Interviewer: The target is an ATP-dependent RNA helicase from a Gammaproteobacteria bacterium.

Target sequence: MNRRTATVAQTATTTPDLIRNRVALLIRHYLSTRSPAIAASVVRHIEQLCDHPEFDGDSEERCMYLRLRRHWRWLSIAPTELRSHV

Starting minibinder sequence: NIELSEEEIEEVKEALKIALEMFKNGKSLDEVLEYLSEKYDIDDFFNYISFILLILESVEGKNYERAYEMLEDVPDPELREALKEVLEEYIREQ

Designer: The structures and binding effects discussed here all come from computation, not measurement.

Interviewer: What does Glu65Leu + Asp73Tyr do to the binder?

Designer: It is expected to hurt, so the starting design remains the baseline. In helix 4, Glu65 has no regular target partner, but Asp73 lies against the target's Arg67, forms a salt bridge with Arg70 and hydrogen-bonds to His71. The variant cannot be placed reliably. Losing that negative charge is a plausible cause, though either edit could contribute.

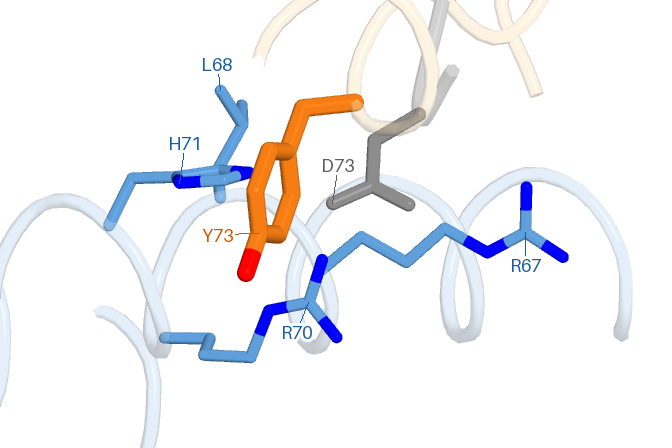
Asp73Tyr, overlaid on the earlier pose near target Arg67, Arg70 and His71, with the old side chain gray, the new one orange and target residues blue. Here and below, any dashes link polar atoms that lie close in one sampled model; the description keeps to bonds found in a majority of the models.

Interviewer: And Leu54Ala, in helix 3?

Designer: This is expected to be a weaker binder and is dropped. Leu54 rests against the target's His71 and Leu75, and with alanine the docking becomes uncertain. This version of the interface may depend on the leucine's hydrophobic contact.

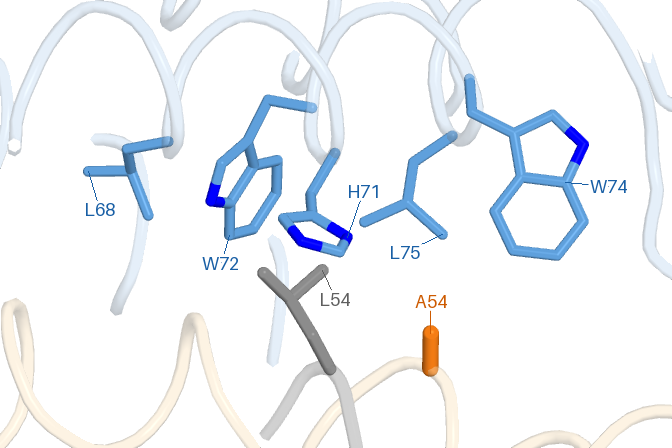
Leu54Ala with target Leu68, His71, Trp72, Trp74 and Leu75.

Interviewer: How does Gly61Gln + Arg66Val fare?

Designer: The pair is predicted to be harmful and is set aside. Gly61, in helix 3, makes no consistent contact, while Arg66, in helix 4, lies against the target's Trp74. A short valine may not reach that ring, but with no dependable pose, the two edits cannot be separated.

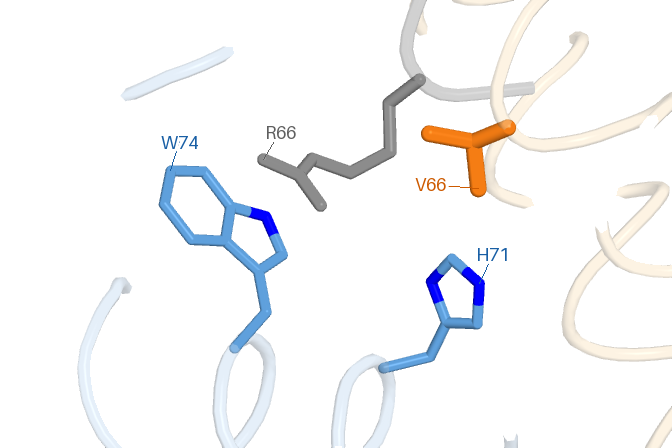
Arg66Val beside target His71 and Trp74.

Interviewer: What about Leu54Pro?

Designer: That is expected to hurt, and the baseline stays. No clear binding arrangement emerges to replace leucine's contacts with the target's His71 and Leu75. Proline lacks a backbone hydrogen-bond donor and probably distorts helix 3.

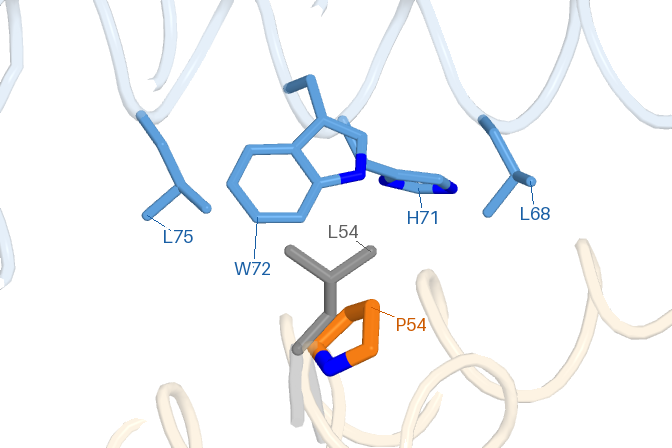
Leu54Pro, overlaid on the earlier pose, near target Leu68, His71, Trp72 and Leu75.

Interviewer: Next is Ser37Gln + Asn47Phe + Arg66Tyr.

Designer: This is expected to be a stronger binder and becomes the baseline. Ser37, in helix 2, has no stable partner, whereas glutamine reaches the target's Leu31, hydrogen-bonding to its backbone and to Ser32. In helix 3, Asn47 meets only the target's Met64, while phenylalanine also covers Tyr65 and Leu68, a greasy patch suited to an aromatic ring. Tyr66 preserves the contact with target Trp74. The binder's Ile42 and Ser50 also settle against target Leu31 and Trp72, respectively. No single edit can take the credit.

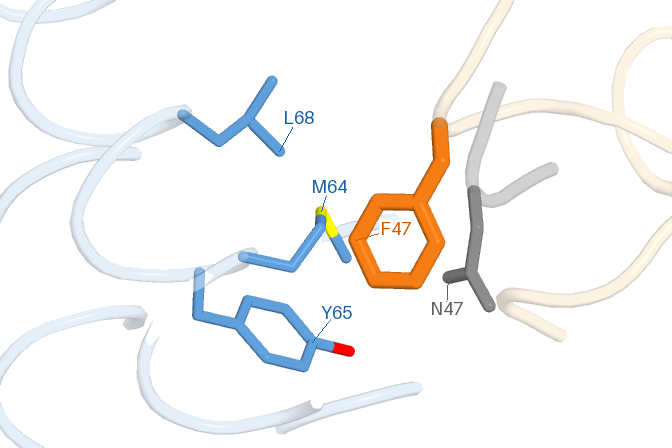
Asn47Phe with target Met64, Tyr65 and Leu68.

Interviewer: Does Ser58Ala change anything?

Designer: It is predicted to be harmless, with no real gain, and is not kept. Either side chain at this helix 3 position only grazes the target's Trp74, so the hydroxyl seems dispensable. Elsewhere, helix 4 gains some contact while Ile42 and Ser50 lose some.

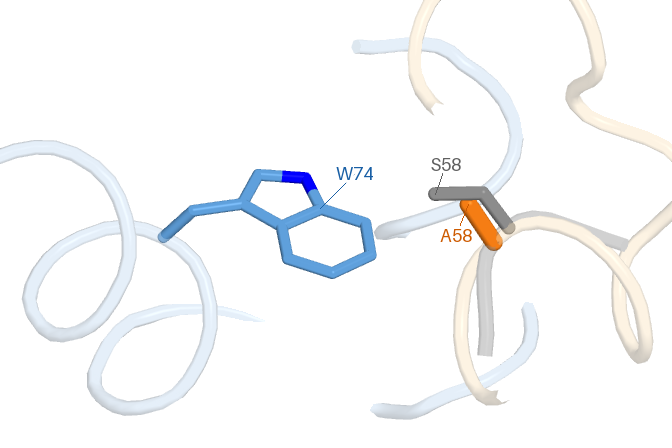
Ser58Ala next to target Trp74.

Interviewer: What happens with Glu57Ala?

Designer: It is expected to hurt, so the glutamate stays. From helix 3, Glu57 forms salt bridges with the target's loop residues Arg34 and Arg83, hydrogen-bonds to Tyr30 and leans on Trp74. Alanine offers neither the charge nor the reach, which likely explains why the variant has no trustworthy pose.

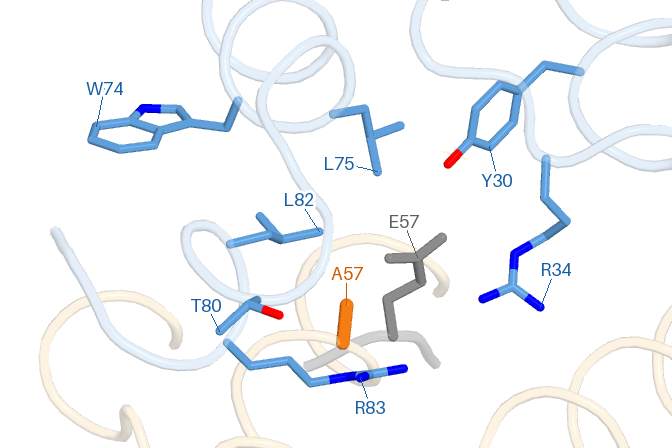
Glu57Ala among target Tyr30, Arg34, Trp74 and Arg83.

Interviewer: And Leu54Ile?

Designer: The swap is predicted to be neutral, and the baseline is unchanged. Like leucine, isoleucine touches the target's His71, Trp74 and Leu75, so the site seems tolerant of different branching.

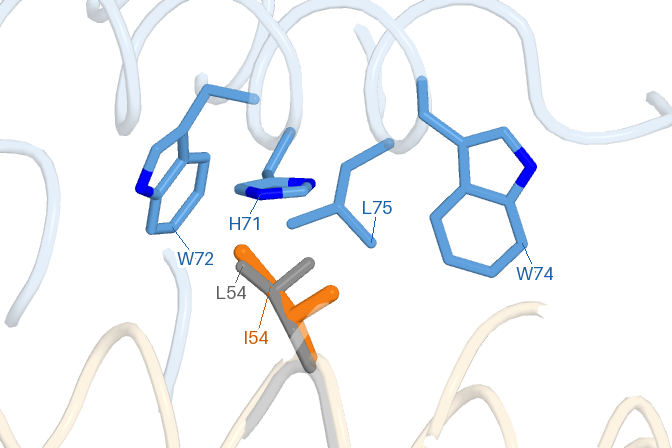
Leu54Ile with target His71, Trp72, Trp74 and Leu75.

Interviewer: What does Ile49Trp do?

Designer: It is predicted to be harmful and is dropped. Ile49, in helix 3, brushes the target's Ile27 and Leu31, but tryptophan finds no lasting contact. The binder also loses Gln37's hydrogen bond to target Ser32, and the packing of Ile42 and Ser50. The bulky ring may disturb its neighbours.

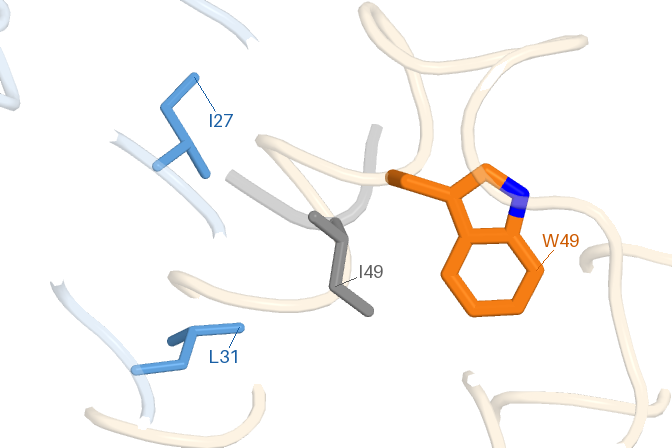
Ile49Trp near target Ile27 and Leu31.

Interviewer: How about Gln37Ser + Ile42Glu + Phe47Tyr?

Designer: A weaker binder is expected, so none is kept. The pose becomes unreliable. Serine is probably too short for Gln37's hydrogen bonds, glutamate puts charge where Ile42 meets the target's Leu31, and tyrosine adds a hydroxyl to the ring lying on target Met64, Tyr65 and Leu68. Any of these could matter.

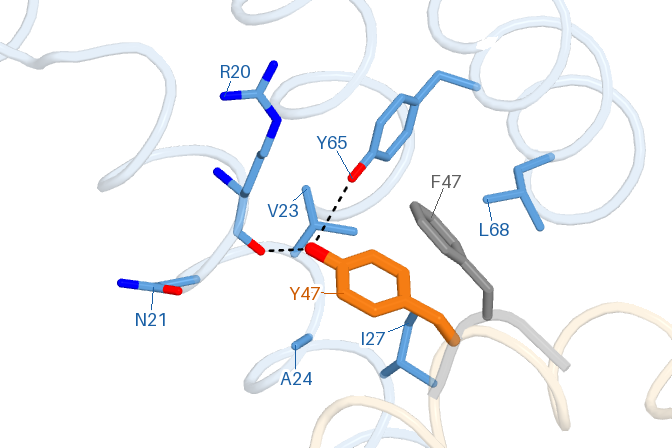
Phe47Tyr with target Val23, Ala24, Ile27, Tyr65 and Leu68.

Interviewer: And Asn63Met, in the loop after helix 3?

Designer: It is expected to make little difference and is not adopted. Asn63 has no firm contact here, and methionine merely skims the target's Trp74 and Arg83. The binder's Ile42 shifts from target Leu31 to Arg28, and Gln37 loses its bond to target Ser32.

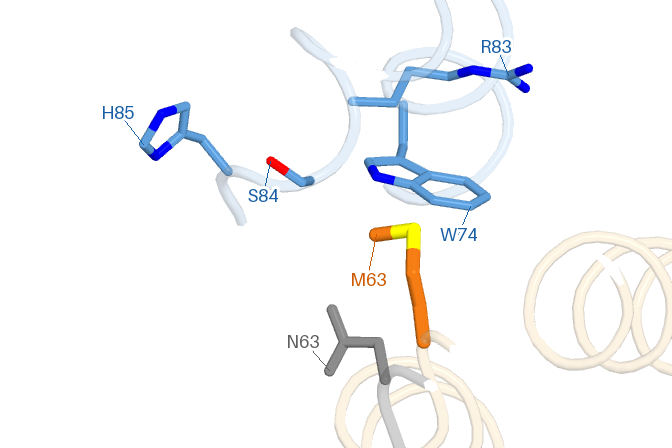
Asn63Met near target Trp74, Arg83, Ser84 and His85.

Interviewer: What comes of Phe47Tyr + Leu53Phe + Glu60Phe?

Designer: This is expected to hurt badly and is discarded. All sit in helix 3, and no convincing complex is predicted. Leu53 fits among the target's Tyr30, Leu31 and Trp72, where phenylalanine may be too large. The binder's Glu60 only lightly touches target Arg34 and Thr80, but replacing it removes an acid near an arginine. Phe47Tyr again appears in a weaker variant, though never alone, so blame remains uncertain.

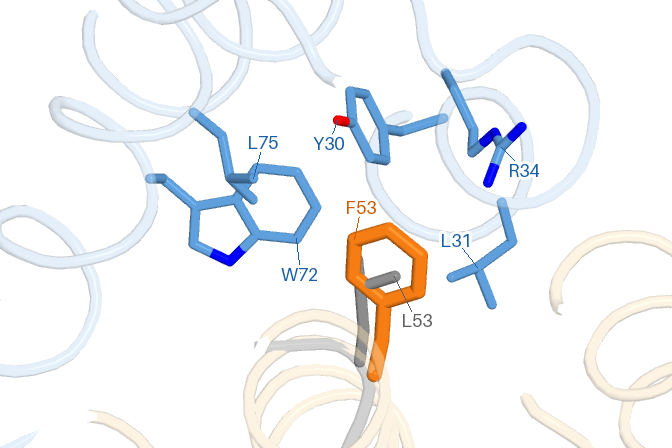
Leu53Phe among target Tyr30, Leu31, Arg34, Trp72 and Leu75.

Interviewer: Then Gly61Ile + Met70Val?

Designer: This is expected to be a much stronger binder, and it becomes the baseline. Gly61 hardly reaches the target's Ser84 and His85, whereas isoleucine nestles against Trp74, Thr80 and Arg83. Val70, in helix 4, keeps methionine's contact with target His71. The binder's Asn63 gains a hydrogen bond to the backbone of target Ser84, while Phe51 and Tyr66 add packing. Filling the space beside the target's tryptophan is an appealing explanation, but valine may contribute too.

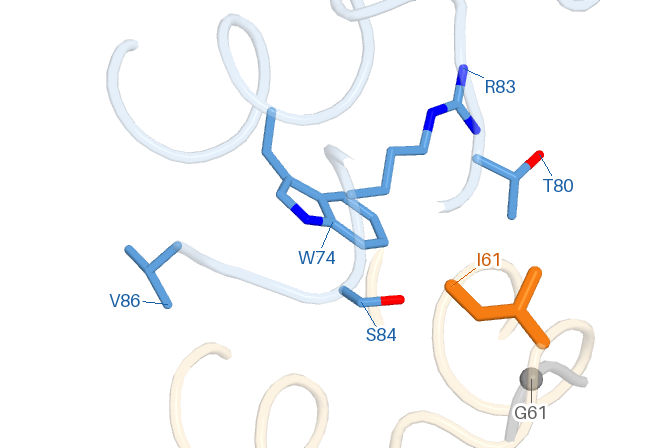
Gly61Ile with target Trp74, Thr80, Arg83, Ser84 and Val86.

Interviewer: What does Leu54Ala do on this baseline?

Designer: Here it is expected to help, and it is carried forward. Alanine keeps the contact with target His71 and gives up Leu75. The binder's Phe46, Tyr48 and Ser50 gain contacts with target Val23, Met64 and Leu68, respectively, although Gln37, Asn63 and Tyr66 each lose an interaction. The same edit is predicted to weaken the starting design. Perhaps, with Phe47 and Ile61 now providing grip, a smaller residue lets the helix settle differently, but the contacts do not establish that.

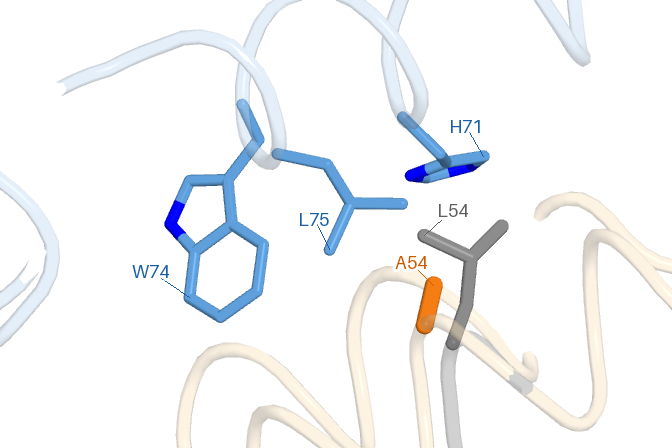
Leu54Ala beside target His71, Trp74 and Leu75.

Interviewer: What about Phe46Ala?

Designer: It is predicted to be harmless, and the baseline stands. Phe46, in helix 3, covers the target's Val23, Ala24, Ile27 and Tyr65, and alanine loses all of that. The binder's Leu33 and Tyr48 lose packing too. The contacts do not explain why this costs so little.

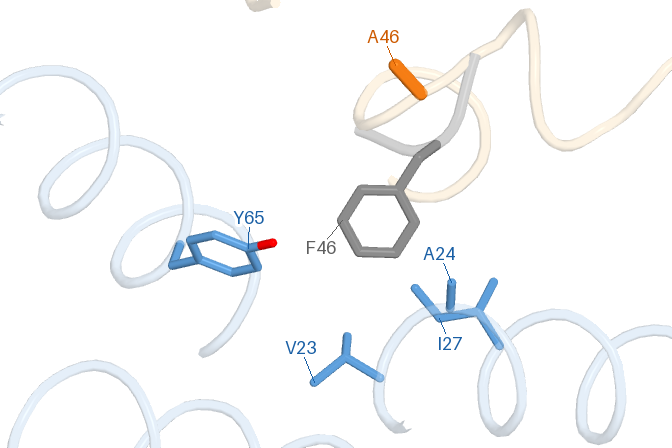
Phe46Ala facing target Val23, Ala24, Ile27 and Tyr65.

Interviewer: And Asn1Ser + Ser58Ala?

Designer: No real change is expected, so neither is kept. The binder's first residue stays clear of the target either way. Ala58 sits more snugly against target Trp74 than serine does, without apparent benefit.

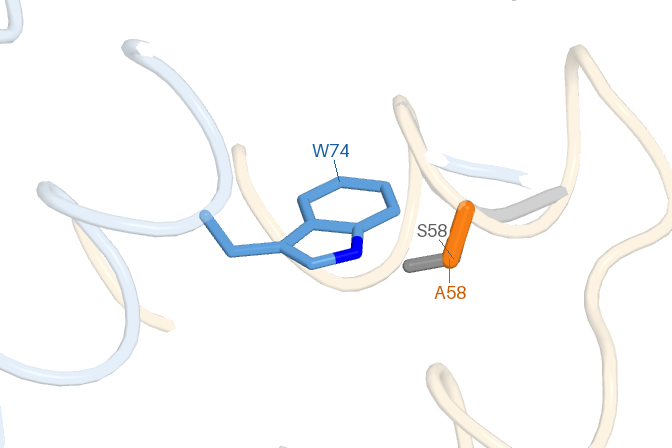
Ser58Ala beside target Trp74.

Interviewer: How does Leu33Trp + Gln37Met + Phe46Met fare?

Designer: The combination is predicted to be neutral, leaving the baseline in place. In helix 2, Trp33 and Met37 both still touch the target's Leu31, though position 33 loses target Arg34. Met46 keeps target Ala24 and Ile27, trading Val23 and Tyr65 for Arg28. The binder's Glu57 gains packing and Ile42 loses some. This side seems to accept varied hydrophobic shapes.

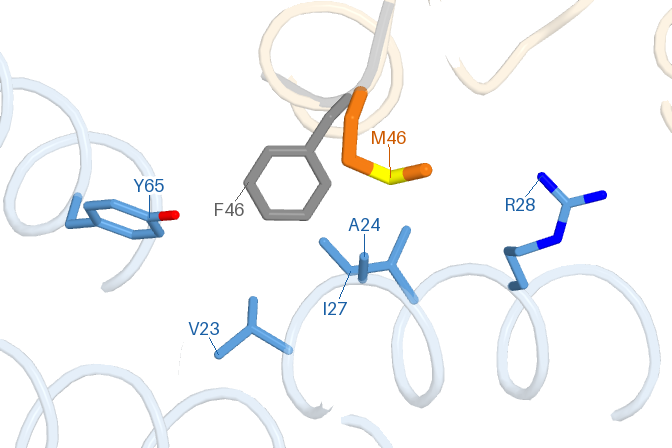
Phe46Met with target Val23, Ala24, Ile27, Arg28 and Tyr65.

Interviewer: And Tyr35Phe + Leu53Ile?

Designer: These are expected to neither help nor hurt, and are not adopted. Position 35, in helix 2, does not engage the target with either ring. Ile53 retains target Tyr30, Leu31 and Trp72 and loses only Leu75, so a similarly sized aliphatic residue seems adequate.

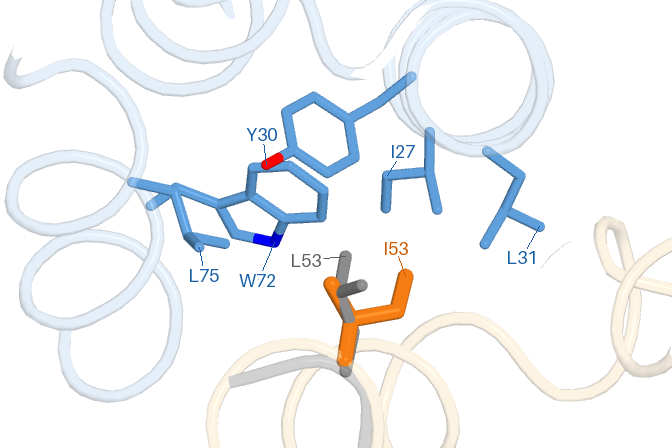
Leu53Ile among target Ile27, Tyr30, Leu31, Trp72 and Leu75.

Interviewer: Which design comes out best overall?

Designer: The one carrying Ser37Gln + Asn47Phe + Leu54Ala + Gly61Ile + Arg66Tyr + Met70Val. It is expected to be a far stronger binder than the start, with a confidently predicted interface.

Final sequence: NIELSEEEIEEVKEALKIALEMFKNGKSLDEVLEYLQEKYDIDDFFFYISFILAILESVEIKNYEYAYEVLEDVPDPELREALKEVLEEYIREQ

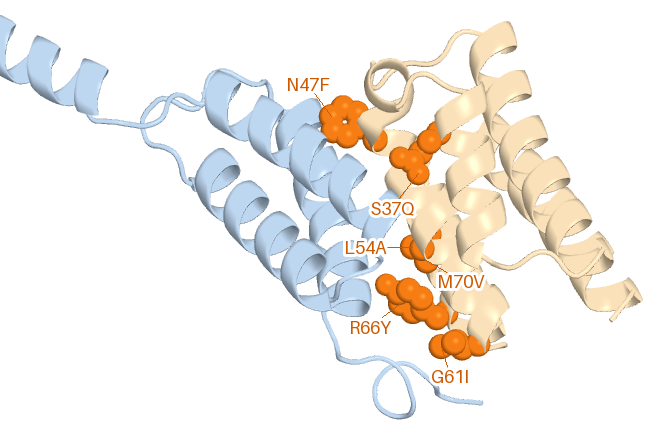
The final complex, with the target pale blue, the binder pale orange and side chains that differ from the start as orange spheres.

Interviewer: So what does this target want from a binder?

Designer: The predictions favor a helix laying hydrophobic side chains along the target's helices, with acids facing the surrounding arginines. That means phenylalanine at binder position 47 for target Met64, Tyr65 and Leu68, and leucine or isoleucine at 53 for target Tyr30, Leu31 and Trp72. Ile61 and Tyr66 lie against target Trp74, and Gln37 against target Leu31, although the gains at 37, 47, 61 and 66 all come from combined edits.

Among the acids, Glu57 has the clearest support, pairing with target Arg34 and Arg83. The binder's Asp30 and Glu60 also meet target Arg34, Asp43 meets target Arg28, and Asp73 meets target Arg70 and His71. Binder positions 46 and 58 look forgiving, while 54 depends on context, with alanine favored only in the later design.

The predictions argue against removing Glu57, putting proline at 54 or placing tryptophan at 49. More tentatively, they discourage losing Asp73, adding charge at 42, using tyrosine at 47 or enlarging 53 to an aromatic ring.